User: The target is a MOSC domain-containing protein from Dermacoccaceae.

Target sequence: MTMRVVHLAIYPEKGAPGVDLSTVAVEQEGLAGDRRKKAAIHLVTMPDMDQDDPPRANIVVDTAGTDLESLVGQQLQLGTVTLGVTQRPSNCPGIYADVIRPGQVSVGDDIDVTAPDQTD

Starting binder: MLTLRERRYLAYADAYPNAQVRIAARQFWLSRALSRGGSEKRRRRYRREIRELKREAEEALAEVRALS

Structure prediction before any mutation:
């Protein structure tokens, strides 16, 4: 059972509607075009988004029921990007992550929990 | 060395599989809202987004066919 990216969004302006994307460049500070925030990337689950005022998240994940919060402290590989999961938000669902390796992510990419980048 | 037309072709050809996943996500949310009594406003939003995404996918596919 593999986690997968099902929705990508950026929020260029505070309080404005988000921009729904099929693919996006991930830079050291976060998604290209996203406004700067305390956390570089905010990931939530598909059920988290099913509300009238959903969280303003960057990446929505199909976890098939896996608890996303159990990934704090681990690394995620998606597209050509590596993220480091840092913490749970205080007042909203999901997880925050920093960008370890920039790259490109697309809707449909698998998400793997991985060891730190090394040559084997 | 890629022309503008060739760059557009590659962008559209990549977009179609992504559209199917994006549509399926809204179908998941709509089905969940229907089964759990989600608001009519939320259900209308999901239906509208599905229609828009299907239209975008068809337009992208038509542009790819026009280039071939």
């Amino acid at each position: 059972m593999t986690m997968r990216v099902v929705h990508l969004a950026i929020y260029p302006e505070k309080g404005a509607p988000g921009v729904d994307l099929s693919t996006v460049a991930v830079e050291q500070e976060g998604l290209a075009g996203d406004r700067r925030k305390k956390a570089a990337i905010h990931l939530v689950t598909m059920p988290d988004m099913d509300q009238d005022d959903p969280p303003r998240a960057n990446i929505v994940v199909d976890t098939a029921g896996t608890d996303l919060e159990s990934l704090v402290g681990q690394q995620l590989q998606l597209g050509t990007v590596t993220l480091g999961v840092t913490q749970r938000p205080s007042n909203c669902p999901g997880i925050y992550a920093d960008v370890i390796r920039p790259g490109q992510v697309s809707v449909g990419d698998d998400i793997d929990v991985t060891a730190p980048d090394q040559t084997d | 060395m890629l022309t503008l037309r060739e760059r557009r072709y590659l962008a559209y050809a990549d977009a179609y599989p992504n559209a199917q996943v994006r549509i399926a996500a809204r179908q998941f949310w709509l089905s969940r809202a229907l089964s759990r009594g989600g608001s009519e406003k939320r259900r209308r939003r999901y239906r509208r987004e599905i229609r828009e995404l299907k239209r975008e996918a068809e337009e992208a596919l038509a542009e790819v066919r026009a280039l071939s």

All structures and outcomes here are computed predictions, not assay measurements.

What happens with Asn18Thr and Tyr46Phe in the binder?

Advisor: The pair is a predicted loss, so the starting design remains the baseline. Thr18, in the first helix, still touches target Ser22 and Val107 but lacks asparagine's hydrogen bond to the Ser22 backbone. Phe46, in the second helix, lacks the hydroxyl that bonds to target Asp50. Either missing bond could contribute.

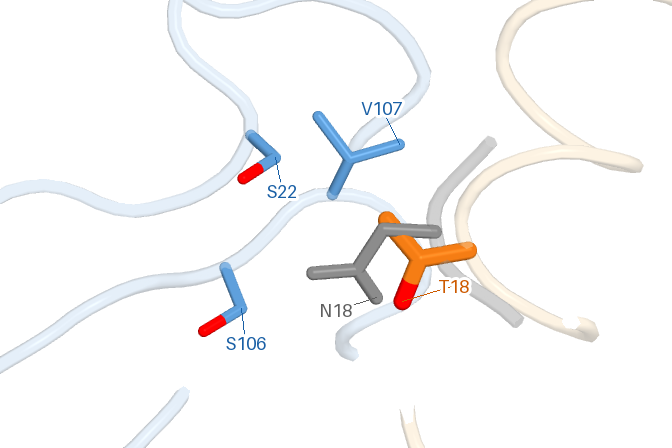
Asn18Thr beside target Ser22, Ser106 and Val107, with the old side chain gray, the new one orange and target residues blue. These views use one predicted model apiece and draw its polar contacts as dashes; a bond that most other predictions lack is treated as absent in the text.

User: What about Glu49Arg?

Advisor: It is strongly disfavored by the calculation. Glu49, in the second helix, has no stable target contact here, and the variant cannot be placed reliably, so the contacts offer no explanation.

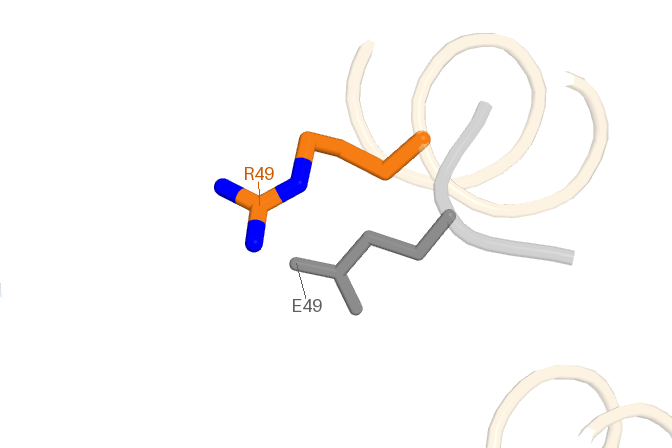
Glu49Arg, overlaid on the baseline pose.

User: And Trp29Asp?

Advisor: It is predicted to bind far worse, with no dependable binding mode. In the first helix, Trp29 rests against target His7 and Met49 and hydrogen-bonds to the Met46 backbone. Aspartate probably leaves that largely nonpolar patch unfilled while bringing negative charge near target Asp50.

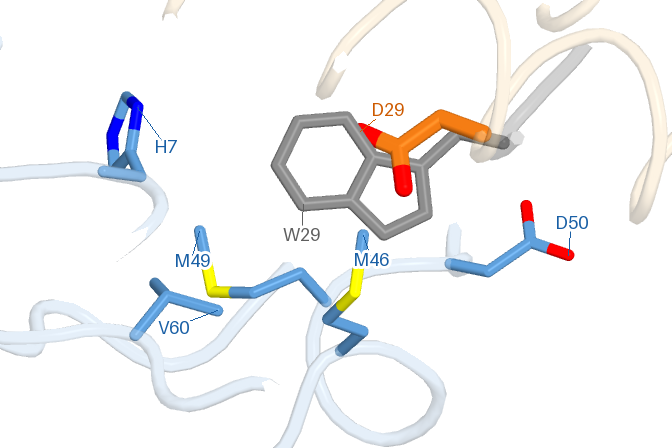
Trp29Asp on the baseline pose, with target His7, Met46, Met49, Asp50 and Val60.

User: How do Phe28Glu and Arg45Phe fare together?

Advisor: They bring a large predicted loss and an uncertain placement. Binder Phe28 normally lies against target Met46, while Arg45 hydrogen-bonds to the target's Gln51 backbone. Glutamate is a poor partner for methionine, and a phenyl ring cannot donate that bond, so either edit may be responsible.

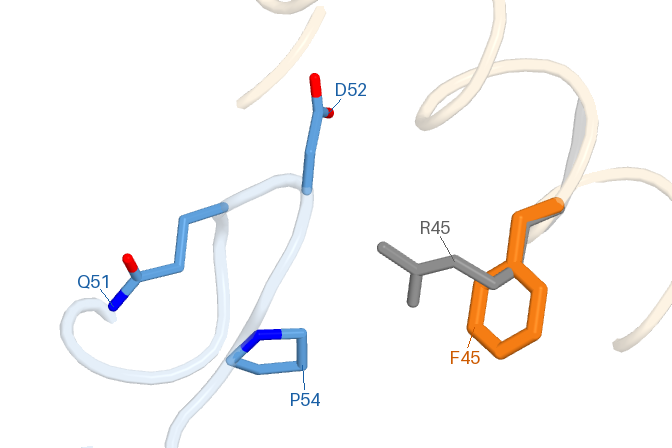
Arg45Phe on the baseline pose, with target Gln51, Asp52 and Pro54.

User: What about Pro17Ala with Gln27Glu?

Advisor: This variant is favored and becomes the baseline. Neither first-helix position steadily touches the target, before or after. Elsewhere, binder Trp29 reaches target Val60 and Arg36 pairs with target Asp50, while Arg22 loses its salt bridge to target Asp20. The benefit looks indirect, perhaps from replacing a helix proline, but neither edit is tested alone.

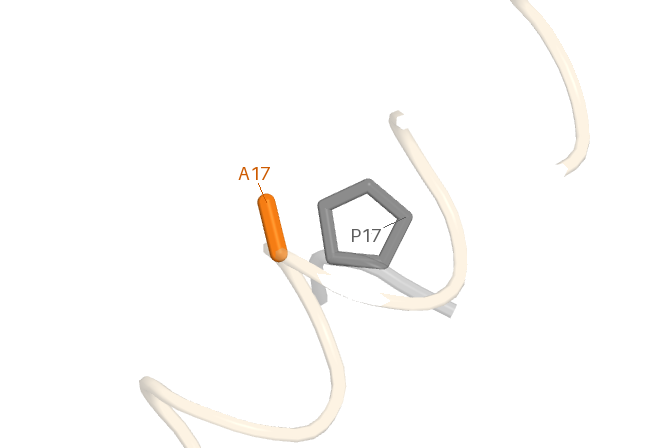
Pro17Ala in the binder.

User: What does Ala25Asp do?

Advisor: The calculation strongly disfavors it, and the binding mode becomes unclear. The binder's small Ala25 sits against target Val6, where a larger, charged group probably struggles both to fit and to stay hydrated.

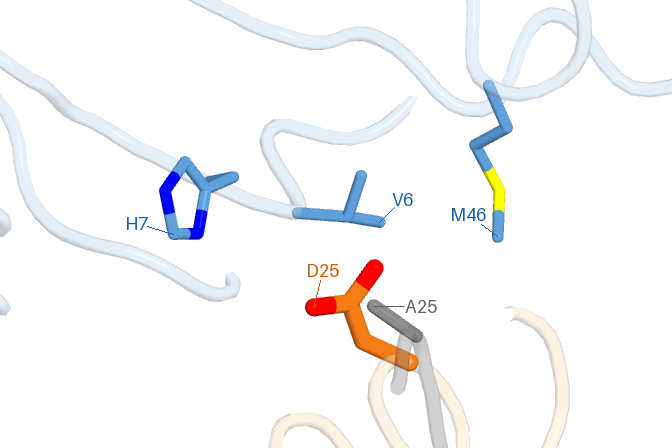
Ala25Asp with target Val6, His7 and Met46.

User: And Phe28Tyr with Gly38Arg?

Advisor: They give a predicted gain, and both are carried forward. Tyr28 keeps an aromatic ring against target Met46, though contact with Pro47 goes. In the binder's loop, Gly38 only grazes target Asp52, whereas Arg38 lies along Gln51 and Asp52, forms a salt bridge with Asp50 and bonds to its backbone. Binder Arg42 shifts from Asp50 and Gln51 to the target's Asp52 backbone and Pro54. Arginine seems suited to this acidic loop, but the credit cannot be divided.

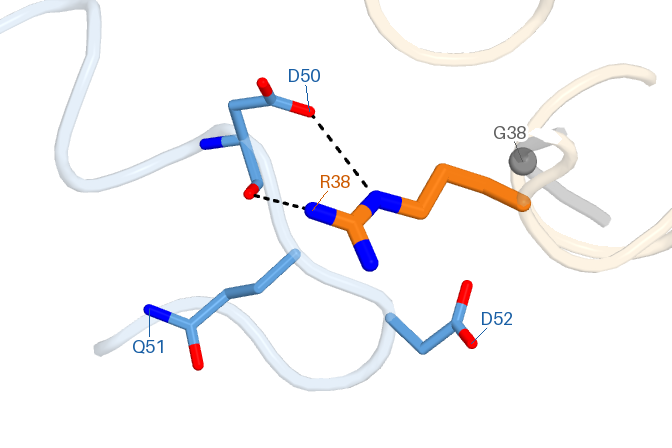
Gly38Arg with target Asp50, Gln51 and Asp52.

User: What about Arg38Gly with Arg65Glu?

Advisor: Predicted binding is essentially unchanged, and the baseline stays. Gly38 gives up arginine's contacts, but binder Ser39 regains a hydrogen bond to target Asp52, and Arg42 returns to target Asp50, which may compensate. Position 65 makes no lasting contact either way. Arg38 thus looks dispensable, hinting that Tyr28 matters in the preceding gain, though Arg65Glu clouds the comparison.

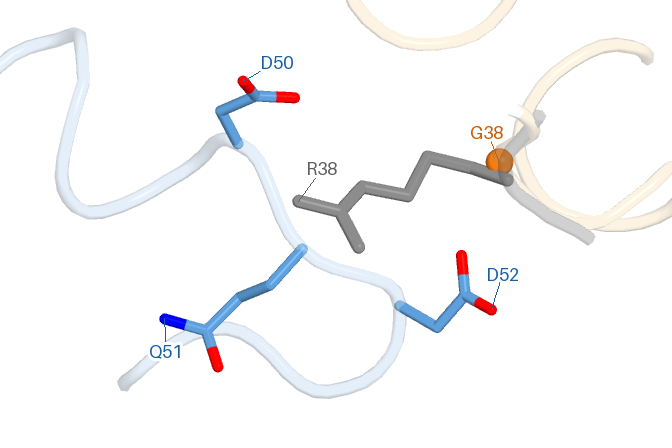
Arg38Gly with target Asp50, Gln51 and Asp52.

User: How do Arg22Trp and Ala33Lys do?

Advisor: The variant is predicted to bind far worse and has no reliable placement. In the baseline's first helix, Arg22 lies against target Ser22 and Val107, and Ala33 just brushes target Asp50. A rigid indole may fit poorly where flexible arginine sits, although the lysine could also contribute.

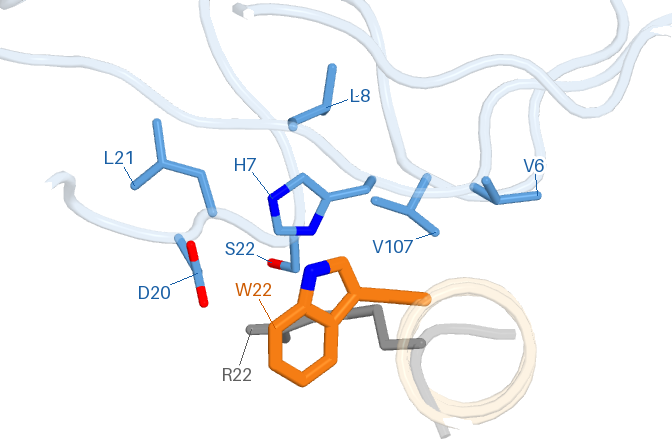
Arg22Trp on the baseline pose, with target residues including Asp20, Ser22 and Val107.

User: And Arg22Tyr with Tyr28Leu?

Advisor: This is a large predicted loss, again with uncertain geometry. Tyrosine may not reproduce arginine's charge and fit beside target Ser22 and Val107, while leucine removes the ring against target Met46. Their effects cannot be separated.

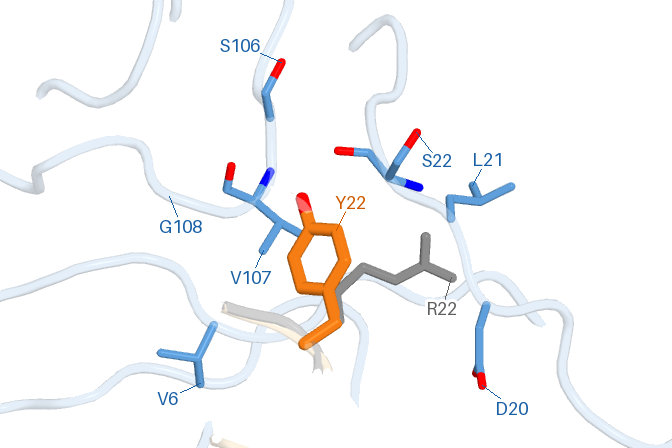
Arg22Tyr on the baseline pose, with target residues including Asp20, Ser22 and Val107.

User: What does Glu49Arg do on the current baseline?

Advisor: Here it is favored by the calculation and joins the baseline. Binder Glu49 now sits near target Asp20, a like charge. Arg49 replaces that likely repulsion with a salt bridge, and binder Arg22 recovers its own bridge to Asp20. Since the same edit is strongly disfavored in the starting design, its value apparently depends on the intervening edits, perhaps through how they position the second helix.

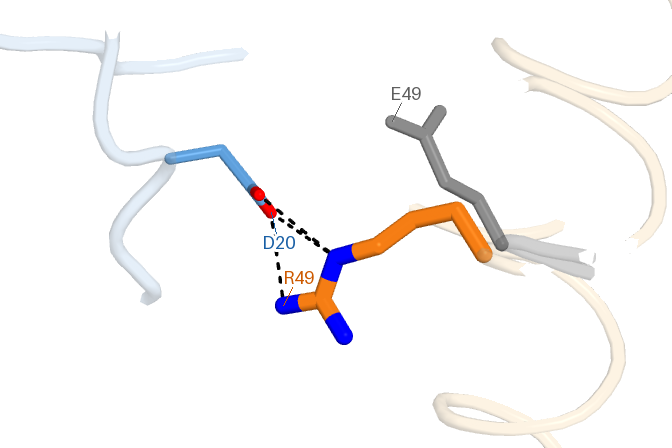
Glu49Arg with target Asp20.

User: What about Ala19Phe?

Advisor: It produces a large predicted loss. Neither side chain steadily touches the target, yet the binder shifts. Neighboring Asn18 loses its backbone hydrogen bonds with target Ser22 and Val107, and added contacts with target Gly108, Pro47 and Met46 apparently do not compensate. The bulky ring may alter how the first helix settles.

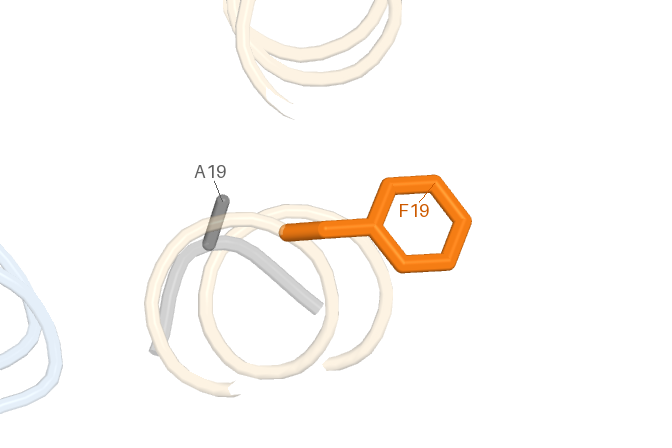
Ala19Phe, with the baseline binder overlaid on the new pose.

User: And Arg22Met?

Advisor: It is strongly disfavored, leaving no trustworthy pose. Methionine is long and flexible and might still touch target Ser22 and Val107, but it cannot form the salt bridge to Asp20. This single edit suggests that arginine's charged, hydrogen-bonding tip matters.

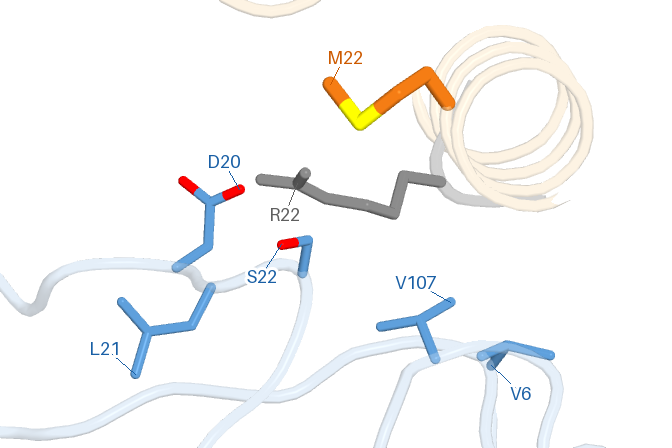
Arg22Met on the baseline pose, with target residues including Asp20, Ser22 and Val107.

User: How does Lys54Glu fare?

Advisor: It is predicted to bind much worse. This second-helix position has no persistent target contact with either residue, but the binder moves as it does with Ala19Phe, and Asn18 loses the same bonds. The contacts do not reveal why the charge reversal moves it.

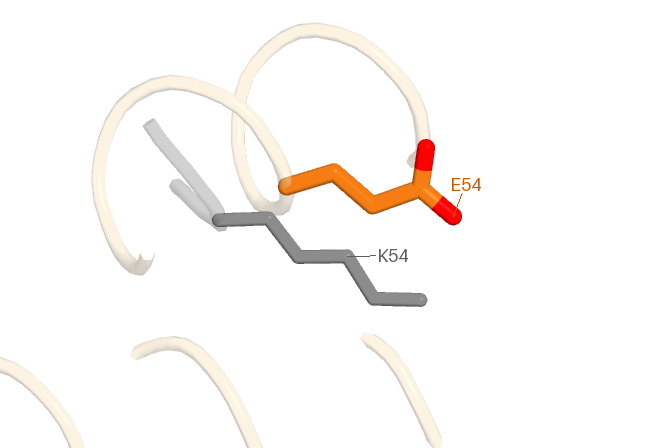
Lys54Glu, with the baseline binder overlaid on the new pose.

User: What about Arg22Met with Lys41Glu?

Advisor: The predicted loss is large, and the placement is unresolved. Lys41, in the second helix, has no regular target partner. Losing Arg22's bridge to target Asp20 may be enough, given the outcome of Arg22Met alone.

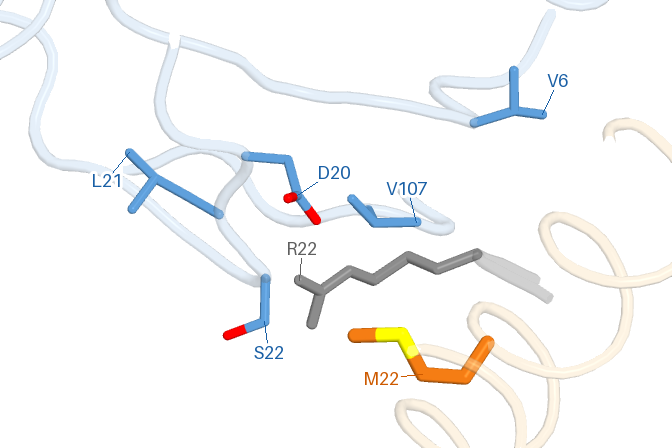
Arg22Met from this pair on the baseline pose, near target Asp20, Ser22 and Val107.

User: And Arg22Met with Ser31Glu?

Advisor: This too is strongly disfavored, with no clear binding mode. Ser31, in the first helix, makes no stable target contact, and glutamate there does not rescue the loss of arginine beside target Asp20.

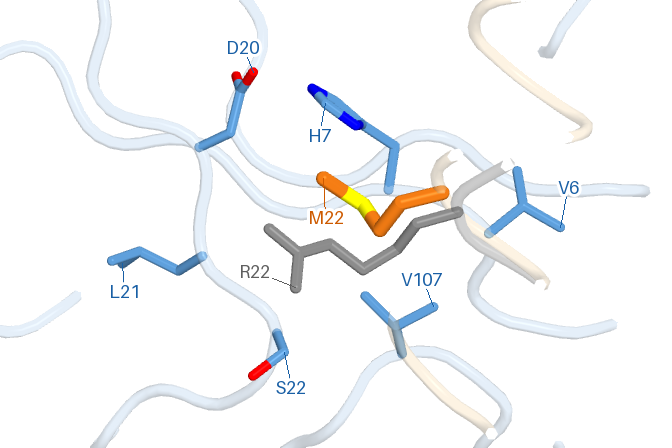
Arg22Met from this pair, near target Asp20, Ser22 and Val107.

User: Which design is best overall?

Advisor: The one carrying Pro17Ala, Gln27Glu, Phe28Tyr, Gly38Arg and Glu49Arg. It is predicted to bind far better than the start, with a confidently modelled interface.

Final sequence: MLTLRERRYLAYADAYANAQVRIAAREYWLSRALSRGRSEKRRRRYRRRIRELKREAEEALAEVRALS

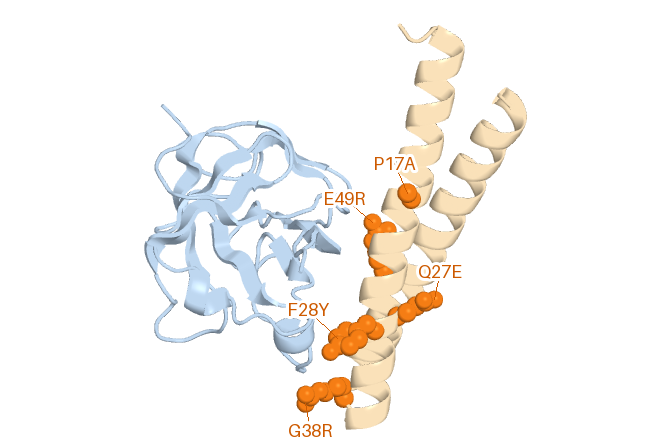
The final complex, with the target pale blue, the binder pale orange and side chains that differ from the start as orange spheres.

User: What does this target want from a binder?

Advisor: The predictions favor a nonpolar center flanked by positive charge. The binder's first helix supplies Val21 and a small Ala25 against target Val6, an aromatic residue at 28 against Met46, and Trp29 against His7, Met49 and Val60. Binder Asn18 adds hydrogen bonds to the target backbone at Ser22 and Val107.

On one flank, binder Arg22, Arg26 and, in a suitable background, Arg49 pair with target Asp20. On the other, Arg32, Arg36 and the seemingly optional Arg38 meet target Asp50, while Arg42 bonds to the Asp52 backbone.

The predictions argue against aspartate at binder positions 25 or 29 and against replacing Arg22. They also disfavor Ala19Phe and Lys54Glu, so a position without target contacts is not necessarily free to change.